Engineer: The target is a DUF5606 domain-containing protein from Bacteroidota, possibly just one domain of it: MNLKSIISVTGKPGLYKIVSQTKNGFVVESLVDNKKVPVYASDKVSALEDISIYTTSEDMPLIEVYAKLYESTKGAEAIDHNAKPEELRAFLAKVVPFDQERVYNSDLKKLFLWFNILVKSDFIKNQEAEAKKEVAAQKDDKKKVTEKKTTAPKKVAAAKPIVAKKPSATKAPIKKAAGSKKNG

The starting nanobody is: EVQLLESGGGEVQPGGSLRLSCAASGFIFSLLAMSWYRQAPGKQREWVSTITNDGTTSYAESVKGRFTISRDNAKNTLYLQMSSLRAEDTAVYYCAKGSRILKDGGPPEYSEKYWGQGTLVTVKP

Co-folded model of the target and the binder:
Amino acid sequence: MNLKSIISVTGKPGLYKIVSQTKNGFVVESLVDNKKVPVYASDKVSALEDISIYTTSEDMPLIEVYAKLYESTKGAEAIDHNAKPEELRAFLAKVVPFDQERVYNSDLKKLFLWFNILVKSDFIKNQEAEAKKEVAAQKDDKKKVTEKKTTAPKKVAAAKPIVAKKPSATKAPIKKAAGSKKNG
Amino acid sequence: EVQLLESGGGEVQPGGSLRLSCAASGFIFSLLAMSWYRQAPGKQREWVSTITNDGTTSYAESVKGRFTISRDNAKNTLYLQMSSLRAEDTAVYYCAKGSRILKDGGPPEYSEKYWGQGTLVTVKP
């Protein structure tokens, strides 16, 4: 599950998918009504990929929470966000050890509202279907390459994991650029 | 992978100015709040300033009026313009990225998970 393209906009209901980036913001598409609208730099937006919730231990990324919910519901919507607060808490507690004191009832309503939008819009289902297509295409490419000439098989084309790039850029000797600054 | 690279530190005279930069990659910079922290020798790291994704700024009392945080979302770069520098501003300055905590209303909350390697600012006595 990948939420990189999904945003919320303060003052606007629902969730939006980024369609394109513009000079002054984004063009987004509502997951609720499929309308495309502009979102400007002055708008207050939050990327769902950068959201976490409090747990009894480490804060948990929302994408992980939603993956657990999606598995638990077998791809169906979760509890209605307008259900009683204690029902929302019980539902989430089945899959996530969230911090009962720091996560407020209104936070949970938002959590379930967004999840049910993602499910109802088939965003997650469509993303899985595209992942399956990409895997199948890669398997076919590997077969063709192997049969063609036993040339080295093409590597997995999935995003290259760049995890080895720790920014240990110790940049040892940087002092000179700033040290010459005069009061001005 | 999240990467934060600070630069622009150096030695300056009291009353001088410096501009720090932080090059960011591995996340959608334009959608996230970013912060500066600093750590003087022998002291705990302290918060300096935050700029939200919509451009709202906040500052520690000790730097208000002298420091200006800004961002260039096209360059994925965070800045700290420091002016009227004092000996007490001598520290290693860190760029920080956090995750936004899910909240329905109220002040934004963040979990600070990533720090750069820092850039040293020395204000000569």

How does it sit?

Analyst: Mostly through CDR3. Numbering each chain sequentially, without an antibody scheme, binder Arg100 and Leu102 pair their backbones with the target loop around Ser52. Leu102 also reaches a hydrophobic patch including target Ile51, Ile53, Leu111 and Trp114, while Leu31 in CDR1 rests on target Phe26 and Val45. All structures and outcomes here are computed, not measured.

Engineer: Binder Glu112 has no lasting target contact. What does E112F do?

Analyst: Predicted affinity is higher, so this becomes the baseline. The pose shifts, but Phe112 has no steady partner either, leaving the gain unexplained.

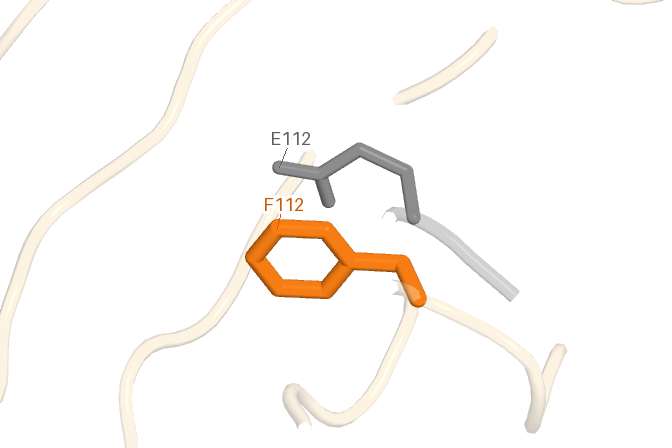
E112F, with the old side chain gray and the new one orange; target residues, blue in close-ups, are too distant to appear here. Here and below, any dashes link polar atoms that lie close in one sampled model; the description keeps to bonds found in a majority of the models.

Engineer: What about S99H with D104S? Ser99 grazes target Asp50 and Ser52. Asp104 touches target Ser106, bonds to Asp107 through its own backbone and forms a salt bridge with Lys110.

Analyst: The pair is predicted to stabilize the complex and is kept. In a different pose, His99 lies against target Asp50 and Pro61 and hydrogen-bonds to Ser52, while Ser104 hydrogen-bonds to target Ser106 and Asp107. Removing a negative charge beside Asp107 may help, though neither mutation is tested alone.

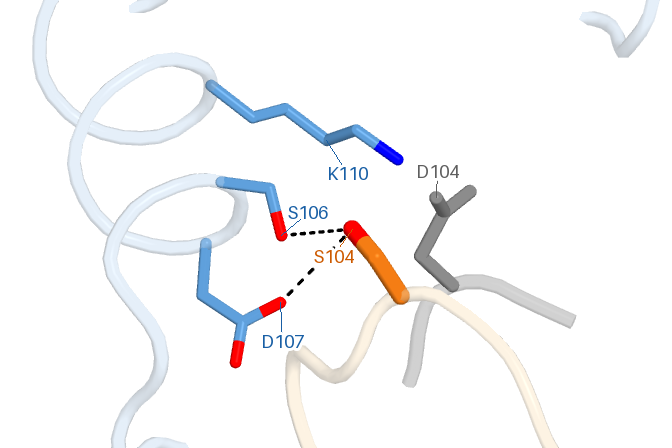
D104S near target Ser106, Asp107 and Lys110, with the old binder overlaid on the new pose.

Engineer: And L32A with H99N? Both old side chains lean on target Asp50.

Analyst: Predicted affinity is much higher, and both join the baseline. The pose changes again: Ala32 only brushes Asp50, and Asn99 holds target Asp50 and Ser52 but leaves Pro61. Smaller side chains may let the binder settle better against this loop, but their contributions cannot be separated.

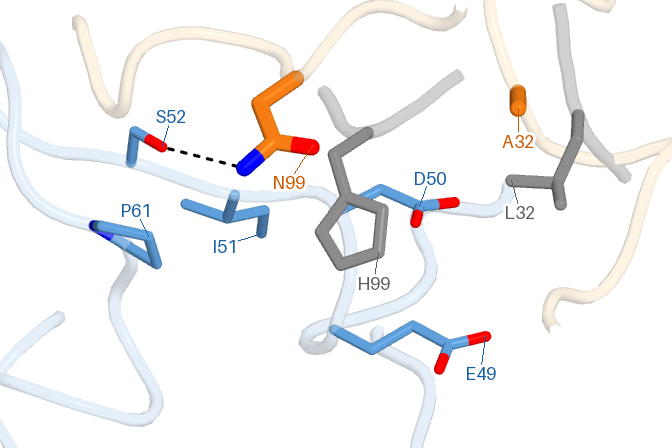
L32A and H99N with target Glu49, Asp50, Ile51, Ser52 and Pro61.

Engineer: Ile101 rests on target Tyr54 and Asp59, and Leu102 occupies the hydrophobic patch. How does I101L with L102V fare?

Analyst: It is computed to be unfavorable, so the baseline stands. Leu101 keeps those partners and adds target Ser52. Val102 retains the backbone pairing but loses target Ile51, Leu111 and Trp114. Valine may be too short, although the other mutation and a different pose could also matter.

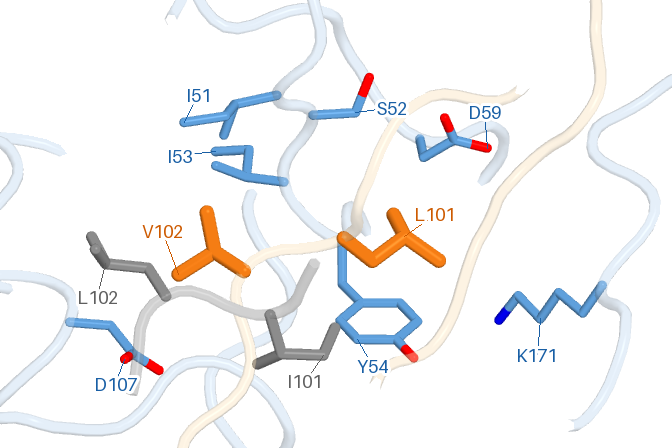
I101L and L102V with target Ile51, Ser52, Ile53, Tyr54, Asp59 and Asp107.

Engineer: Gly98 only skims target Asp50. What happens with G98A?

Analyst: It is predicted to impair binding and is dropped. Ala98 makes the same faint contact, while binder Lys113 loses its salt bridge to target Asp59 as contacts rearrange. Glycine may allow a loop shape that alanine hinders.

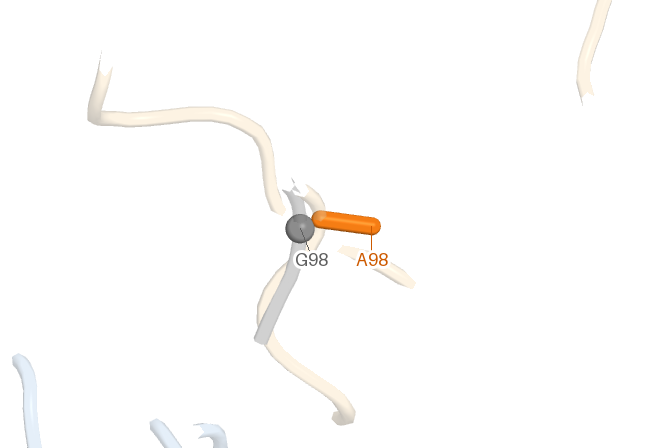
G98A, with the old binder overlaid on the new pose and no target residue near enough to draw.

Engineer: And I101P, where isoleucine meets target Tyr54 and Asp59?

Analyst: Predicted affinity is far lower. Pro101 keeps only Tyr54, and binder Asn99 and Ser111 lose their hydrogen bonds to the target. Proline probably distorts the stretch that pairs with the target backbone.

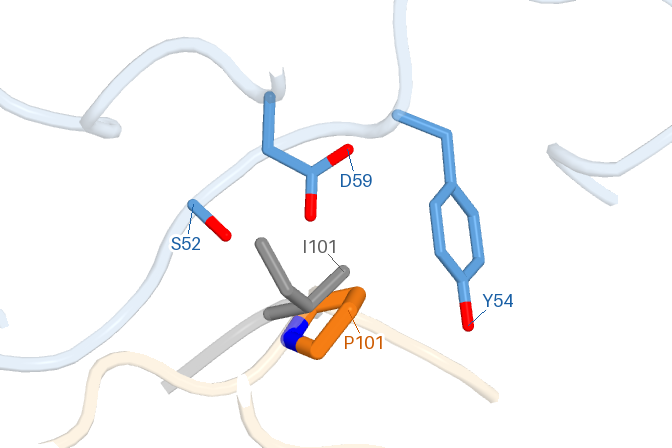
I101P with target Ser52, Tyr54 and Asp59.

Engineer: In CDR1, Ser30 lightly touches target Phe26. Does S30V matter?

Analyst: Predicted affinity is about the same, so serine stays. Valine hardly reaches Phe26 either, which suggests a peripheral position.

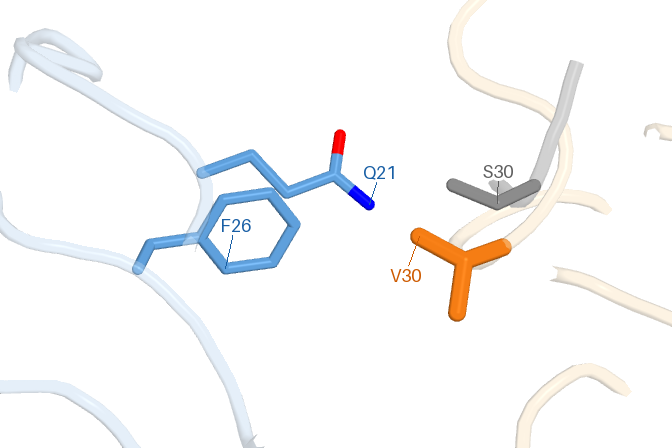
S30V with target Gln21 and Phe26.

Engineer: Arg100 hydrogen-bonds to target Ser46, besides pairing with the backbone of Asp50 and Ser52. What of R100Y?

Analyst: That is predicted to destabilize the complex. Tyr100 preserves the pairing and leans on Asp50, but the Ser46 bond goes. A neutral ring may suit this acidic neighbor less than a flexible, positive side chain does.

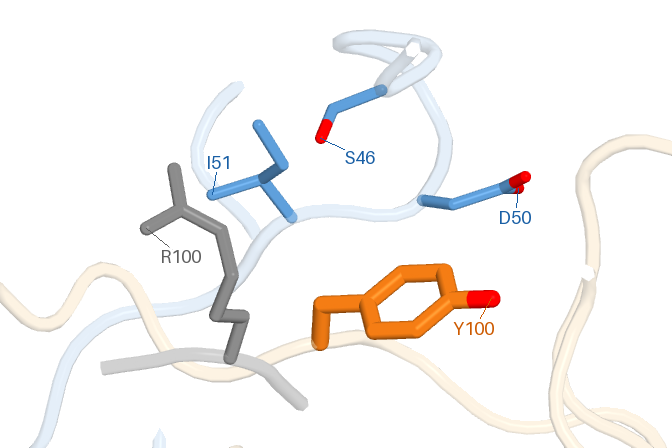
R100Y with target Ser46, Asp50 and Ile51.

Engineer: I101R puts a charge where isoleucine touches target Tyr54 and Asp59. What follows?

Analyst: It is computed to be strongly unfavorable. Arg101 keeps both contacts and even forms a salt bridge with Asp59, in a different pose. The contacts don't explain the drop; perhaps the site prefers a compact hydrophobic residue.

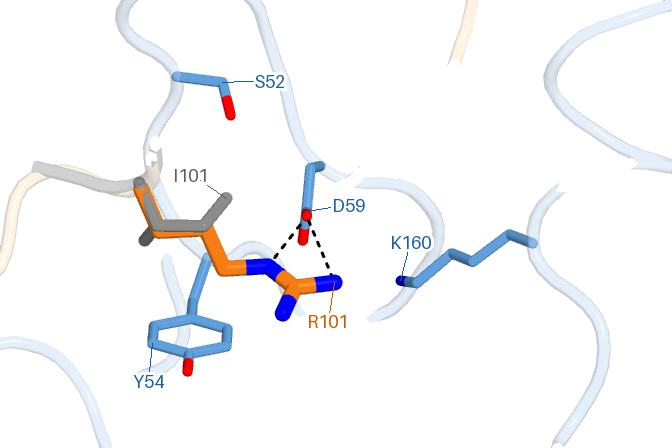
I101R near target Ser52, Tyr54 and Asp59, with the old binder overlaid on the new pose.

Engineer: Lys113 forms salt bridges with target Glu58 and Asp59. How about K113R?

Analyst: The swap is computed to be roughly neutral and is not adopted. Arg113 keeps the Asp59 bridge, loses Glu58 and touches target Pro61. Either positive residue seems to suit this acidic spot.

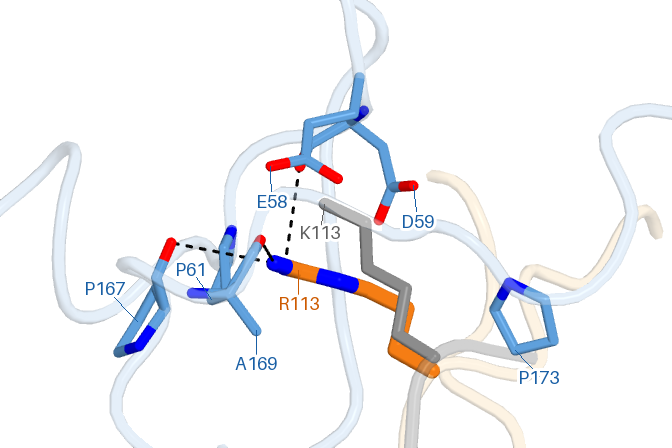
K113R with target residues including Glu58, Asp59 and Pro61.

Engineer: What if R100Q and L102V come together, at the Ser46 contact and the hydrophobic patch of the target?

Analyst: This variant has lower predicted affinity. Both backbones still pair, but Gln100 lacks the Ser46 bond and Val102 misses target Ile53 and Trp114. Lost charge, reduced packing or both could be responsible.

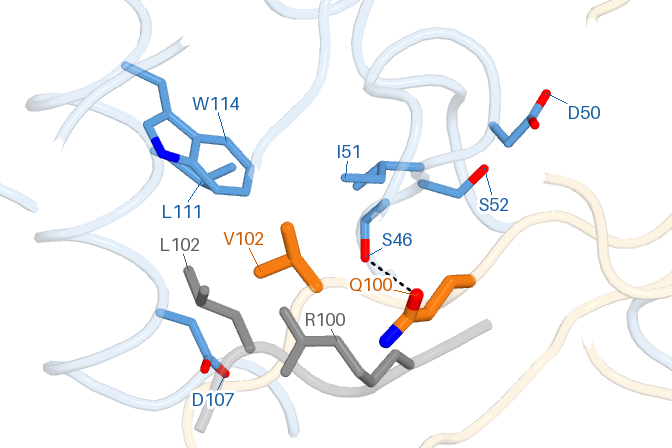
R100Q and L102V with target Ser46, Asp50, Ile51, Ser52, Asp107, Leu111 and Trp114.

Engineer: And L102W with S104Y? Leucine sits in that patch, and serine bonds to target Ser106 and Asp107.

Analyst: Together they are predicted to impair binding severely. Trp102 still covers the patch and reaches target Leu62 and Lys110. The binder's Tyr104 gives up serine's hydrogen bonds and lies against the target's own Tyr104. Excess bulk or the missing bonds may be the cause, but neither mutation can be singled out.

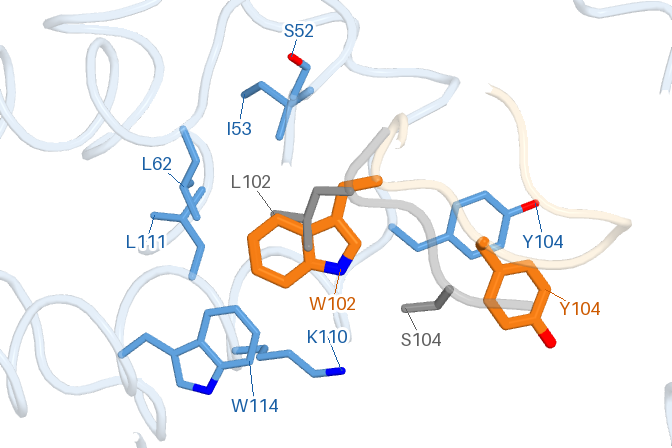
L102W and S104Y near target Ile53, Leu62, Tyr104, Lys110, Leu111 and Trp114, with the old binder overlaid on the new pose.

Engineer: The baseline still has Arg100 bonding to target Ser46. What does R100K do?

Analyst: Predicted binding is essentially unchanged, and arginine stays. Lys100 keeps the backbone pairing without the Ser46 bond. Set beside tyrosine and glutamine, this suggests that positive charge matters more than that bond.

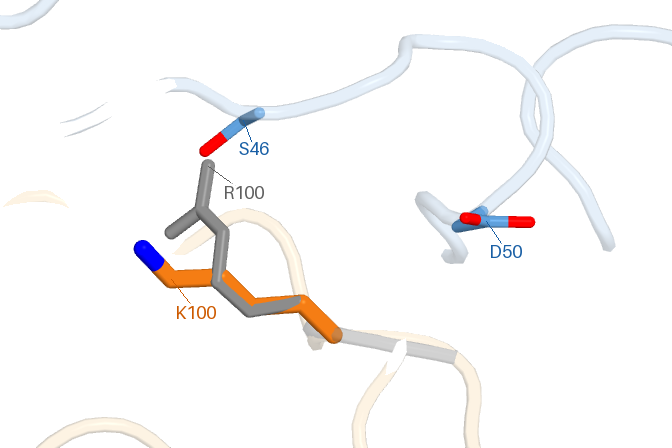
R100K near target Ser46 and Asp50, with the old binder overlaid on the new pose.

Engineer: Phe112 has no steady partner on the target. How does F112V compare?

Analyst: It is predicted to destabilize the complex. Valine finds no partner either, and neighboring binder Lys113 loses its salt bridges to target Glu58 and Asp59. Position 112 may act indirectly, through the shape of CDR3.

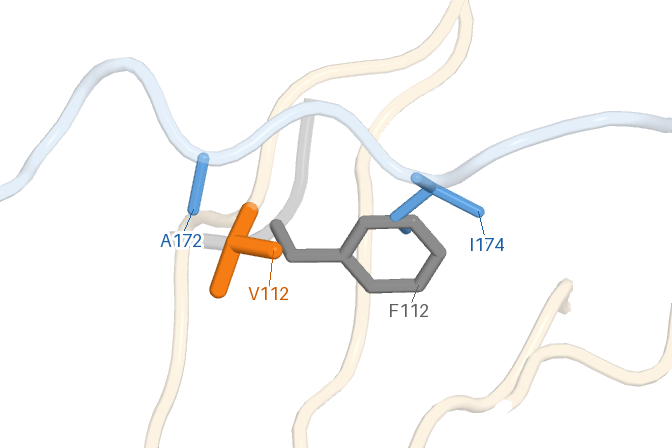
F112V near target Ala172 and Ile174, with the old binder overlaid on the new pose.

Engineer: In CDR2, Asn53 just reaches target Val45. What about N53Q?

Analyst: Predicted affinity holds about level, so the baseline remains. Gln53 hydrogen-bonds to the Val45 backbone, but binder Leu31 loses target Ala47 and binder Lys113 loses target Glu58. These changes may cancel.

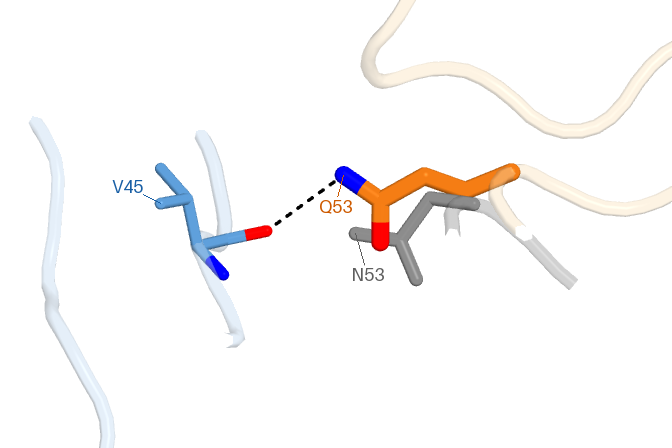
N53Q with target Val45.

Engineer: The backbone of Gly26 hydrogen-bonds to target Lys4. And G26D?

Analyst: It is computed to make little difference and is left out. Asp26 has no persistent target contact, so that bond appears dispensable.

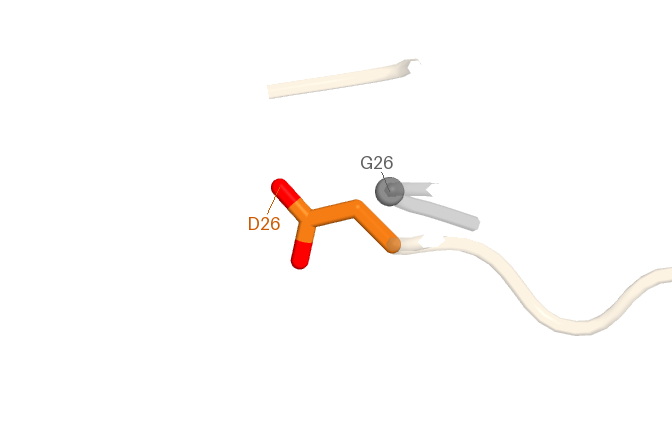
G26D, with no target residue near enough to draw.

Engineer: Leu31 lies on target Phe26, Val45 and Ala47. What comes of L31I?

Analyst: Predicted affinity is lower. Ile31 touches the same residues, though binder Lys113 no longer nestles against target Asp59. The contacts offer little explanation; branching nearer the backbone may fit this surface less well.

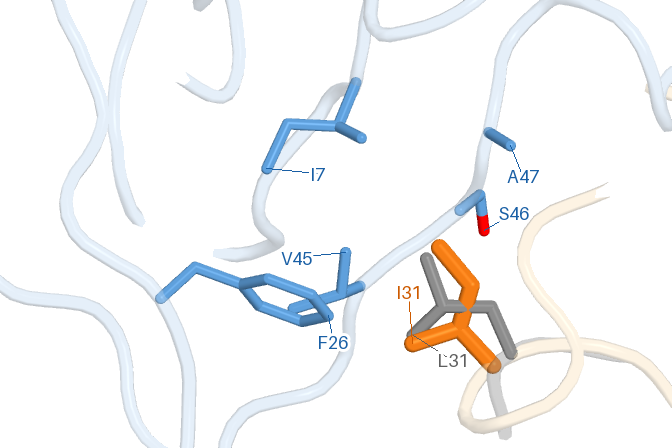
L31I with target Ile7, Phe26, Val45, Ser46 and Ala47.

Engineer: And F112Y, adding a hydroxyl to a ring with no stable target contact?

Analyst: That is computed to be unfavorable. Tyr112 gains no steady contact, and binder Lys113 loses its bridge to target Asp59. As with valine, an indirect effect on the loop is plausible.

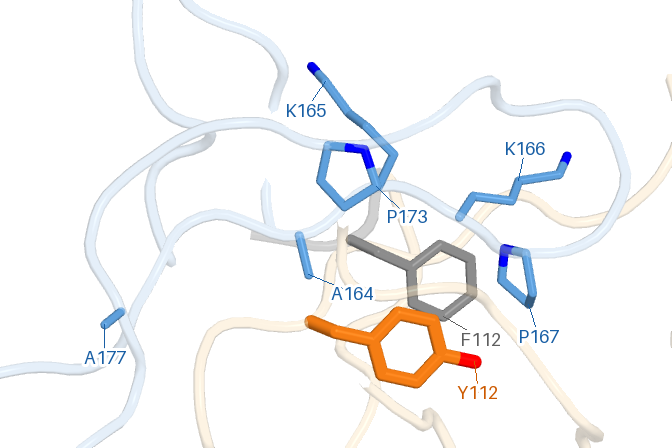
F112Y with target residues including Lys165, Lys166, Pro167 and Pro173.

Engineer: Which design comes out best overall?

Analyst: The one carrying L32A, S99N, D104S and E112F relative to the start. Its predicted affinity is far higher, and its interface is modelled with confidence.

Its sequence is: EVQLLESGGGEVQPGGSLRLSCAASGFIFSLAAMSWYRQAPGKQREWVSTITNDGTTSYAESVKGRFTISRDNAKNTLYLQMSSLRAEDTAVYYCAKGNRILKSGGPPEYSFKYWGQGTLVTVKP

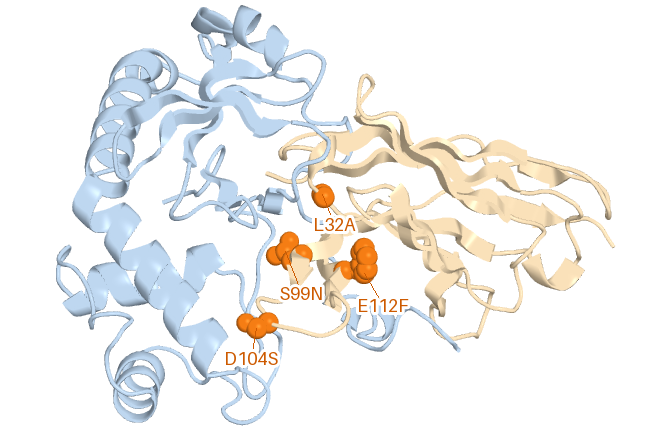
The final complex, with the target pale blue, the binder pale orange and side chains that differ from the start as orange spheres.

Engineer: So what does this target want from a binder?

Analyst: The predictions favor a CDR3 whose backbone pairs with target Asp50 and Ser52, with a positive side chain at binder position 100, isoleucine at 101 and leucine at 102 in the hydrophobic patch. They also favor Leu31 against target Phe26 and Val45, and lysine or arginine at 113 beside target Asp59. Gly98 and Phe112 are preferred despite little direct contact. Small Ala32 and the hydrogen-bonding Asn99 and Ser104 are supported only through paired mutations.

The predictions argue against proline or arginine at 101, tyrosine at 100, and even modest changes such as L31I, G98A and F112Y. Shrinking Leu102, or enlarging it along with Ser104, also looks unfavorable, though that evidence again comes from pairs.